Student: The target is Probable dual specificity protein phosphatase DDB_G0283417, from Dictyostelium.

Target sequence: MVNLEELSLKRNNMKRTETTFTDISGKRYQVANINEENSESNRIELNRTSGFVIDTKPDDLSHKIEIIIPQSILNNNNNNYESINLYIGSQDAAFNKLDLQLKNIKSILNVGIGINNLFTKENSDINDGFIINYCNVEIFDDVNFNIIEKFDKCFEFIDSNIGGVENNGILVHCNAGVSRSATILISYLMKKLKIPLSLSLEILKSSRPQCKPNQGFLKQLEIFEKELLF

Starting nanobody, numbered sequentially along the chain: QVQLQESGGGLVQPGGSLRLSCAASGSTVSTSSVGWYRQAPGKQREPVAISVSSGELFYAEPVKGRFTISRDNAQNKVYLQMNSLKPEDTAVYYCWLYSPRLRRGSWGQGTQVTVSS

The predicted pose of the binder on its target:
């Protein structure tokens, strides 16, 4: 468990109408003009002491998972170490075109329930040609849901769509970006980095502090850990 | 910027011992997760021993009971004591550190361990 990060109790939603961002360093920003796309100059930095985000409002953007991973671990390219372009978030992150473009996210793994895919080929005309490659794997946030059975499909999609010469990014999201998407990414890192559950959980929580797989998912992650033969 | 420097590798006979050392700068070992990985020729890099920041210890099955990871917080170092070495332990050994506060992982350059008659 990551003891150095302050796990703030949930905070009341801000009484503002603007979208609030939290970047990976814990800085919070507010967009002053929501109609302007692709402009970081419209951001107003907020106090860092409010860096923990609990809810799924539009200001709950994706967080990059920060690991320097040898290429030989991820994709058998032995020549370089590189940061992977892998993100976790809520449905709000999946709907934010500007943020997806700025992060070079080209693919979305949607593991939530009842969340529409906004940037499809069928909708490209109304999105100025912006198209995301989607994979939908419906996962209920229920302690009895068998999430292990979904791991292979999720891993195959991530592996097939991340990186390349353009450093293509992928967002893995559910409704809140707390339990389901976190569980998929925790298991993915365990398999790809060959690390124990506690360390993978620490990495996810360091990147997105609100990550908290439900107790049933945690038990299944423990089973998965044993199958990986550490 | 986190920097890791391994030392203590070398040539040793089967059954021998080596102690690898990893000096860290730019991050604090006591508040980080640290570990040792190894990569044998033609194989993927694999974990050997991991000390999570919470205090939990994990060892790969082939090294359990023979290798011990430890920390020296005062000197900001990580160690791997390797006993009863076997030819299959021959590899480049890499120190690894993940700082949850900095949200950064870092690798050392590696140190060669060769176990041969």
């Amino acid at each position: 468990m990551v003891n150095l990060e302050e796990l703030s109790l949930k905070r009341n939603n801000m009484k503002r109408t603007e979208t609030t961002f939290t970047d990976i360093s814990g800085k919070r920003y507010q967009v002053a003009n929501i109609n302007e796309e692709n402009s970081e100059s419209n951001r107003i930095e907020l106090n860092r002491t409010s860096g923990f985000v609990i809810d799924t409002k539009p200001d709950d953007l994706s967080h990059k998972i920060e690991i320097i991973i040898p290429q030989s671990i991820l994709n058998n390219n032995n020549n370089n170490y590189e940061s992977i372009n892998l993100y976790i978030g809520s449905q709000d992150a999946a709907f934010n075109k500007l943020d997806l473009q700025l992060k070079n996210i080209k693919s979305i793994l949607n593991v939530g329930i009842g969340i529409n895919n906004l940037f499809t080929k069928e909708n490209s005309d109304i999105n100025d040609g912006f198209i995301i490659n989607y994979c939908n794997v419906e996962i209920f946030d229920d302690v009895n849901f068998n999430i292990i059975e979904k791991f292979d499909k999720c891993f195959e999609f991530i592996d097939s769509n991340i990186g390349g010469v353009e450093n293509n990014g992928i967002l893995v999201h559910c409704n809140a970006g707390v339990s389901r998407s976190a569980t998929i990414l925790i298991s993915y890192l365990m398999k790809k980095l060959k690390i124990p559950l506690s360390l993978s959980l620490e990495i996810l929580k360091s990147s997105r502090p609100q990550c908290k797989p439900n107790q049933g998912f945690l038990k299944q992650l423990e089973i998965f850990e044993k199958e990986l033969l550490f | 910027q986190v920097q890791l420097q391994e030392s203590g590798g070398g040539l040793v006979q089967p059954g021998g011992s080596l102690r690898l050392s990893c000096a860290a700068s730019g991050s604090t070992v006591s508040t980080s997760s640290v570990g040792w990985y190894r990569q044998a020729p033609g194989k993927q890099r694999e974990p050997v021993a991991i000390s999570v920041s919470s205090g939990e210890l994990f060892y790969a099955e082939p090294v359990k009971g023979r290798f011990t990871i430890s920390r020296d917080n005062a000197q900001n170092k990580v160690y791997l004591q390797m006993n009863s070495l076997k030819p299959e332990d021959t590899a480049v050994y890499y120190c690894w550190l993940y700082s949850p506060r900095l949200r950064r992982g870092s690798w050392g350059q590696g140190t060669q361990v060769t176990v041969s008659s």

Tutor: All structures and binding outcomes here are computed predictions, not measurements.

Student: What does F58->Y/Y98->F do to the binder?

Tutor: It gives a predicted gain. In CDR2, Y58 keeps the contact with target P196 and also reaches L229. In CDR3, F98 loses a hydroxyl but still lies against target I203 and S206, adding E202. Either replacement could be responsible, and both go into the parent sequence, on which new designs are built.

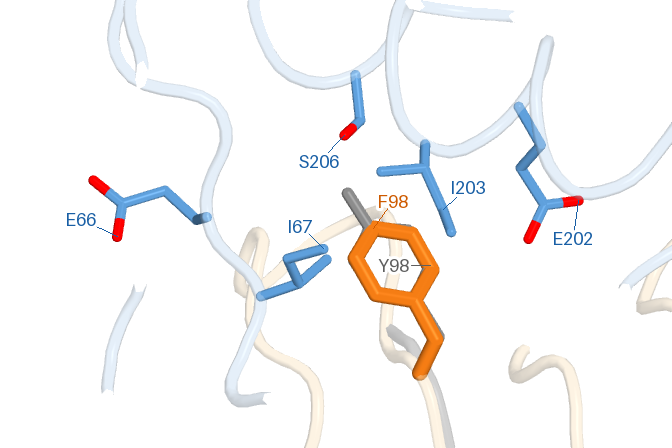
Binder Y98->F near target E202, I203 and S206, with the old side chain gray, the new one orange and target residues blue. Throughout, dashed lines are the polar contacts of just the one model drawn; the description keeps to bonds found in a majority of the models.

Student: What about I50->H/F98->Y/R103->K?

Tutor: This design ranks far lower than the parent sequence. There, I50 touches target I195 and P196, F98 meets the helix around I203, and R103 rests against E66 and S206. The variant cannot be placed reliably. Histidine may be too polar for that greasy spot, but no replacement is isolated.

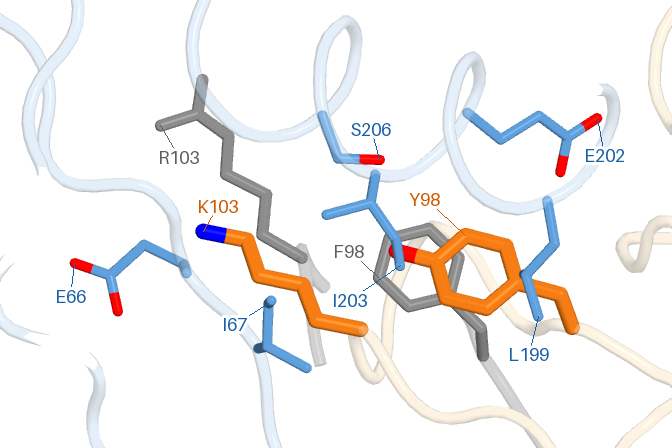
Binder F98->Y/R103->K near target E66, I203 and S206.

Student: And S33->N/G105->H?

Tutor: That is a large predicted loss, with no dependable binding geometry. In the parent sequence, S33 in CDR1 hydrogen-bonds to target E202, while G105 in CDR3 grazes the target strand from E66 to I68. Asparagine might misplace the bond, or histidine might fit the strand badly.

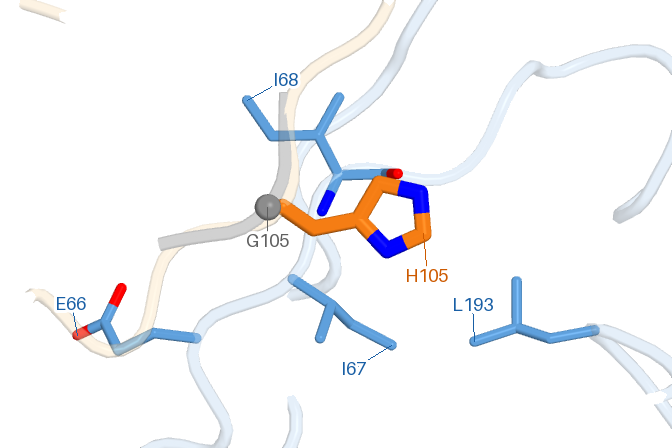
Binder G105->H laid onto the parent's pose, near target E66, I67, I68 and L193.

Student: How does V52->L/S54->D fare in CDR2?

Tutor: It is a much poorer predicted binder. L52 touches target L199 just as valine does, but D54 loses serine's faint contact with E202. Binder E56 also loses its hydrogen bond to target S198, although binder Q44 gains one to K194. Repulsion between aspartate and E202 is plausible, but leucine's shape could also matter.

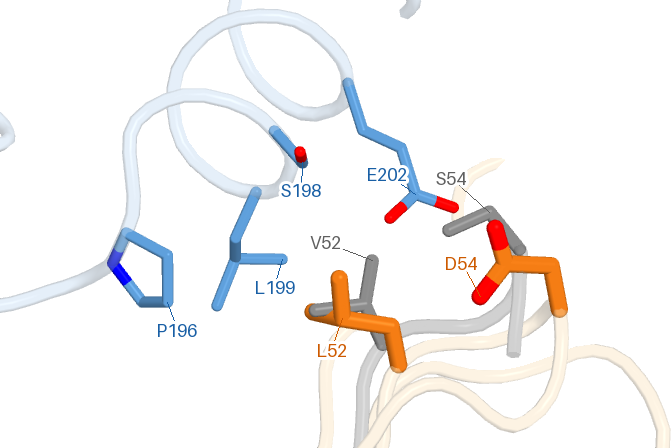
Binder V52->L/S54->D near target S198, L199 and E202.

Student: What happens with S54->N/F98->I/R103->Y?

Tutor: The design ranks far below the parent sequence. It gives up the small serine beside target E202, the ring against I203 and the arginine by E66 all at once. With no trustworthy pose, the contacts cannot say which matters.

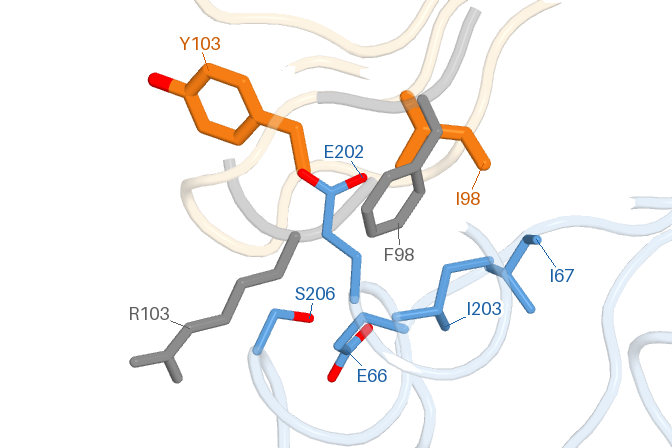
Binder F98->I/R103->Y near target E66, I203 and S206.

Student: Suppose the replacements are S33->E/I50->W/F98->P.

Tutor: The predicted loss is large, and the binder's position is uncertain. Each replacement has a possible drawback. Glutamate puts a negative charge where serine bonds to target E202, tryptophan brings bulk beside I195 and P196, and proline constrains CDR3 while removing its ring from I203.

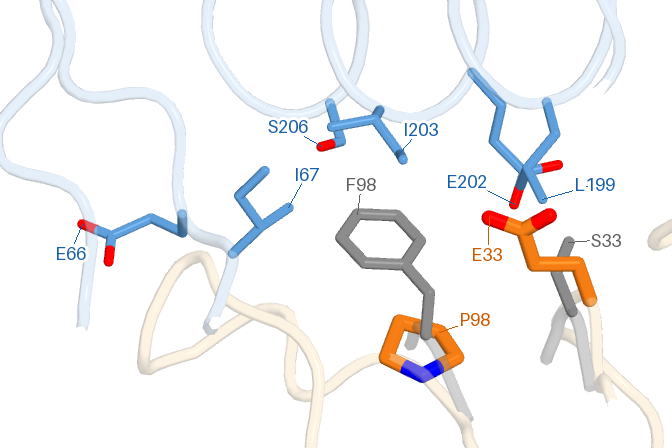
Binder S33->E/F98->P laid onto the parent's pose, near target E202, I203 and S206.

Student: What does G105->R do alone?

Tutor: It ranks far lower. Where glycine skims the target strand, arginine only brushes I68 and L193. Three other contacts disappear: binder R45 with target P70, binder F98 with S206, and the hydrogen bond from binder W107 to the I68 backbone. I infer that a charged group suits these hydrophobic neighbors poorly.

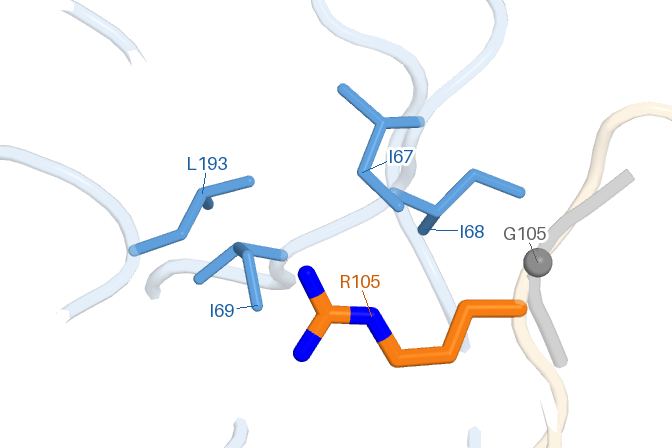
Binder G105->R near target I67, I68 and L193.

Student: And R103->G?

Tutor: The ranking is essentially unchanged. Arginine lies against target E66 and S206, whereas glycine hardly reaches them, so the arginine side chain seems to contribute little overall, despite the nearby acid. The parent sequence keeps R103.

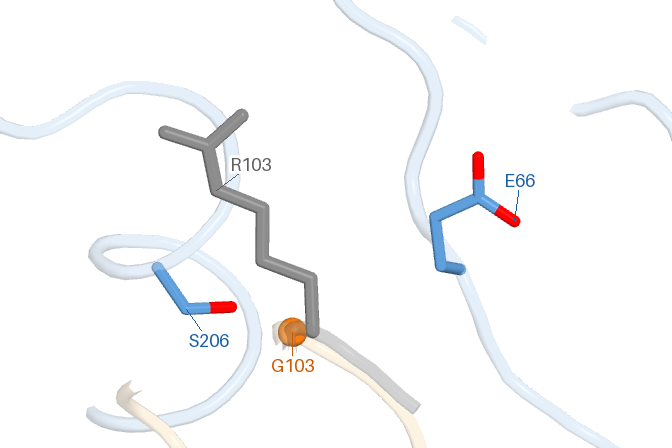
Binder R103->G near target E66 and S206.

Student: What comes of V52->Y/S54->H/E56->Y?

Tutor: A much poorer predicted binder, with no reliable pose. In the parent sequence, V52 touches target L199, S54 grazes E202 and E56 hydrogen-bonds to S198. Three rings in this short stretch of CDR2 may crowd the target helix.

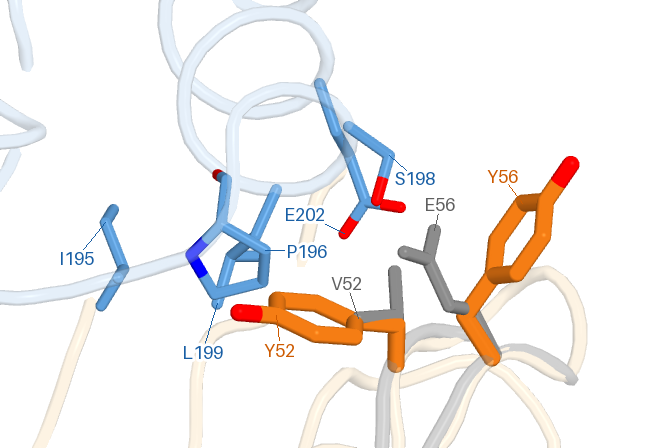
Binder V52->Y/E56->Y laid onto the parent's pose, near target P196, S198 and L199.

Student: How about S53->N?

Tutor: It brings a predicted loss. Serine and asparagine both hydrogen-bond to target E202, so the contacts do not explain the difference. The shorter serine may make that bond with less strain.

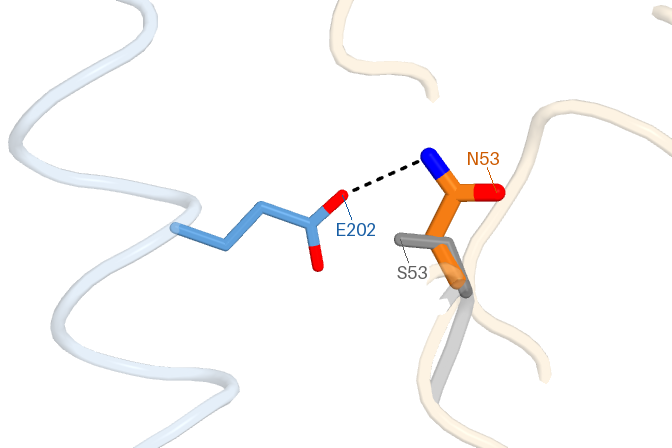
Binder S53->N beside target E202.

Student: What does V52->I/R103->I/G105->M give?

Tutor: This design ranks higher. I52 keeps valine's contact with target L199 and adds S198. I103 touches target S206 and S207, and M105 settles against I67 and L193, far more contact than glycine offers. CDR3 also forms backbone-to-backbone hydrogen bonds, from I103 to target E66 and from M105 to E66 and I68, much as neighboring strands pair.

In the framework, R45 gains a backbone hydrogen bond to target K194 and Y94 reaches I73. Binder R45 leaves target P70, binder P100 leaves E202, and binder W107 loses its bond to I68. Methionine is long like arginine but uncharged, which may suit this patch, though the credit cannot be divided. All three replacements join the parent sequence.

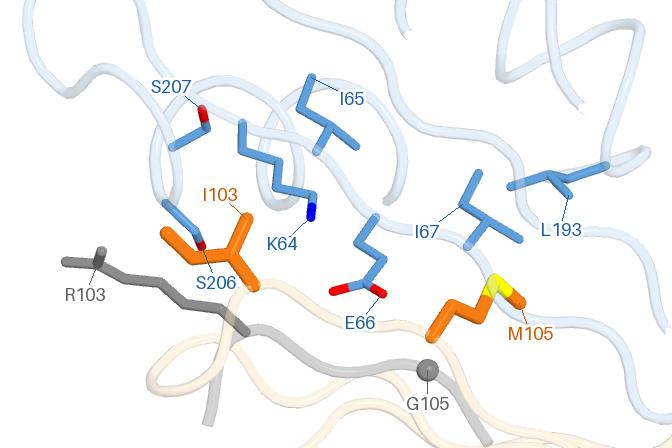
Binder R103->I/G105->M near target E66, I67, L193, S206 and S207.

Student: What about I52->S/Y58->A/I103->P?

Tutor: It produces a large predicted loss and no credible pose. Serine removes hydrophobic bulk from target L199. Alanine removes the tyrosine that, in the parent sequence, touches target P196 and hydrogen-bonds to S198. Proline lacks a backbone NH and could disturb the pairing with target E66. Any of these might contribute.

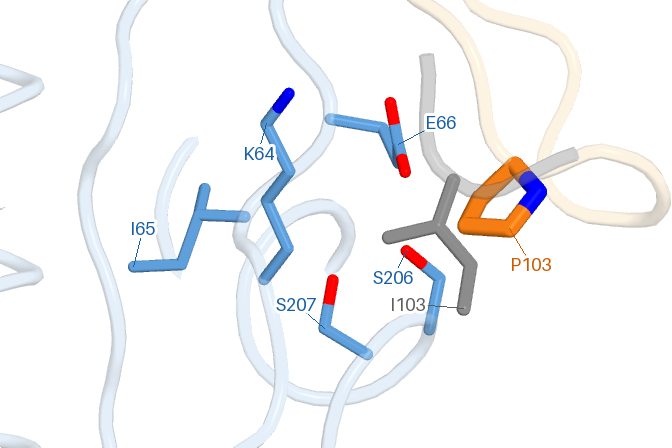
Binder I103->P near target E66, S206 and S207.

Student: And Y58->F/F98->T/R104->K?

Tutor: That ranks far lower. F58 stays on target P196 and reaches F230, but cannot hydrogen-bond to S198. T98 only grazes target L199, abandoning I203 and S206, and binder I103 comes away from S206 and S207. In CDR3, K104 still touches target I68, but has a backbone hydrogen bond to E66 in place of arginine's salt bridge. Since the starting design also has F58, I suspect the CDR3 replacements more.

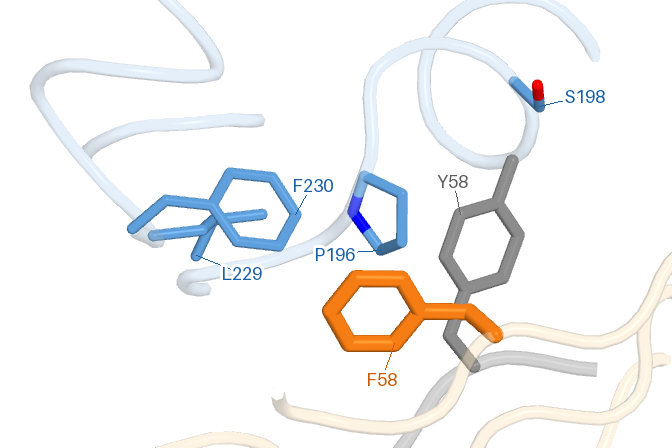
Binder Y58->F near target P196, S198, L229 and F230.

Student: What does I50->L do?

Tutor: It makes a better predicted binder and enters the parent sequence. Isoleucine touches target I195 and P196, while leucine touches only P196. Binder R45 moves from target I73 to P70 and Y81, hydrogen-bonding to Y81, while binder Y94 leaves I73 and binder W107 leaves P70. The local contacts do not explain the gain, but leucine's different branching may let the framework sit more comfortably.

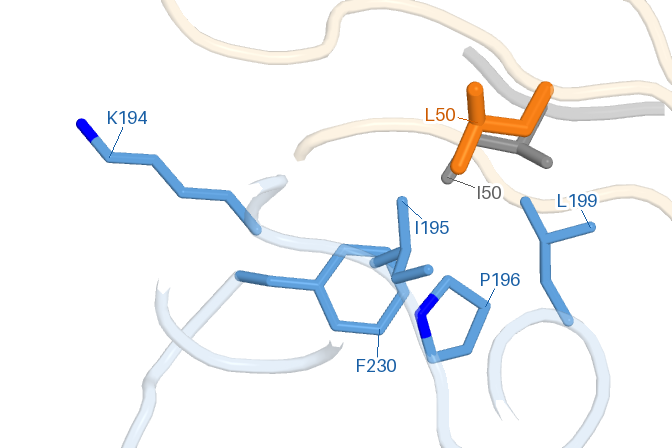
Binder I50->L near target K194, I195 and P196.

Student: How does I52->W/W96->I/F98->Y compare?

Tutor: It falls far below the parent sequence in rank, and its placement is unreliable. Binder I52 and W96 both meet target L199, so enlarging one and shrinking the other may spoil the fit around it. Y98 contacts target I203 and S206 in the starting design, as phenylalanine does, making it a weaker suspect.

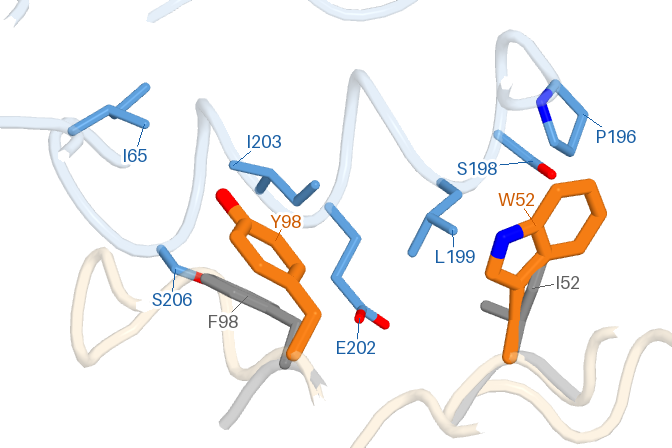
Binder I52->W/F98->Y laid onto the parent's pose, near target L199, I203 and S206.

Student: What about I52->K/Y58->W/F98->W?

Tutor: The result is a large predicted loss, and the binder shifts on the target. K52 trades contacts with target S198 and L199 for a salt bridge to E202. W58 loses target P196, and W98 keeps I203 but not S206. Binder R45 leaves target P70 and Y81 to join binder Y94 at I73, and binder I103 reaches I65. The new contacts apparently cannot make up for the lost fit.

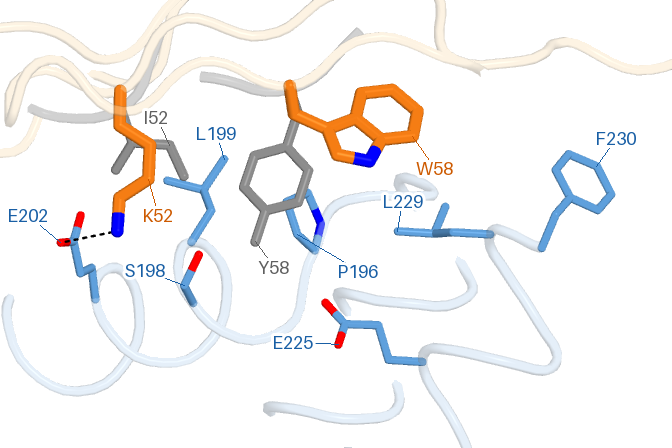
Binder I52->K/Y58->W near target P196, L199 and E202.

Student: And L50->Q/P100->L?

Tutor: It is a far poorer predicted binder. Q50 still touches target P196, and L100 still touches E202. Binder R45 loses target P70 and Y81, despite new contacts from binder Y37 to L193, Y94 to I73 and I103 to the E66 backbone. Glutamine may be too polar here, or CDR3 may need proline's rigidity; the contacts do not settle it.

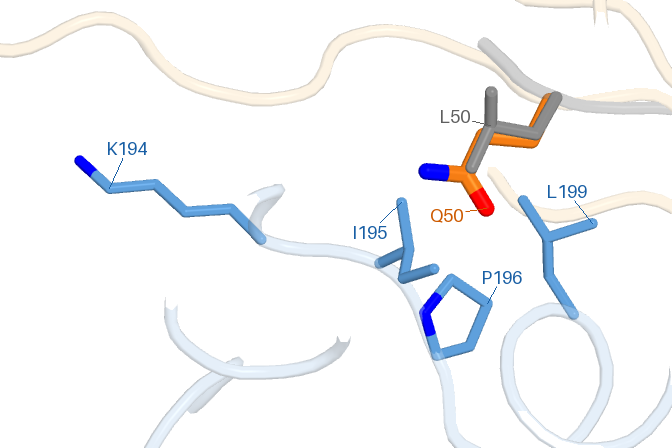
Binder L50->Q near target I195, P196 and L199.

Student: Which design comes out best overall?

Tutor: The one carrying I50->L/V52->I/F58->Y/Y98->F/R103->I/G105->M. It ranks far higher than the starting nanobody, and its interface is predicted with confidence.

Its sequence is: QVQLQESGGGLVQPGGSLRLSCAASGSTVSTSSVGWYRQAPGKQREPVALSISSGELYYAEPVKGRFTISRDNAQNKVYLQMNSLKPEDTAVYYCWLFSPRLIRMSWGQGTQVTVSS

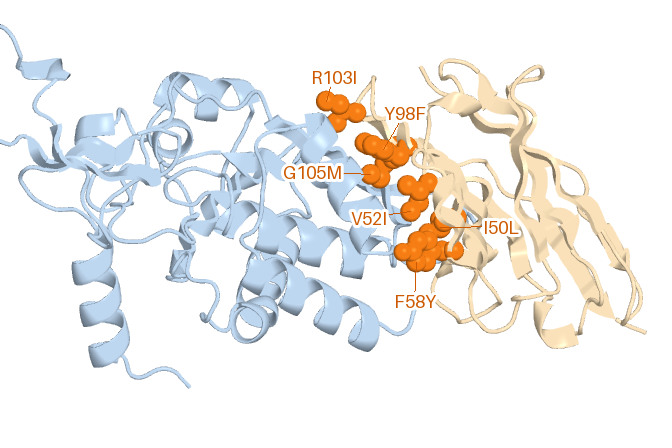
The whole final complex, with the target pale blue, the binder pale orange and side chains that differ from the start as orange spheres.

Student: So what does this target want from a binder?

Tutor: The predictions favor well-fitted hydrophobic side chains. Binder L50 and Y58 cover target P196, I52 and W96 meet L199, F98 lies against I203 and S206, I103 touches S206 and S207, and M105 reaches I67, I68 and L193. That suggests medium aliphatic residues at 50, 52 and 103, aromatic rings at 58, 96 and 98, and a flexible, uncharged chain at 105. Of the retained replacements, only I50->L is supported on its own.

Polar contacts complete the interface. Small serines at binder 33 and 53 hydrogen-bond to target E202, beside binder P100, and binder E56 bonds to S198. The framework contributes too: Y37 bonds to the target L193 backbone, Q44 to K194, R45 to Y81 and K194, and W107 to the I68 backbone.

The clearest things to avoid are arginine at binder 105 and asparagine at 53. Designs with several replacements also argue, less firmly, against acids near target E202, polar residues or bulky rings at binder 50 and 52, and losing the ring at 98.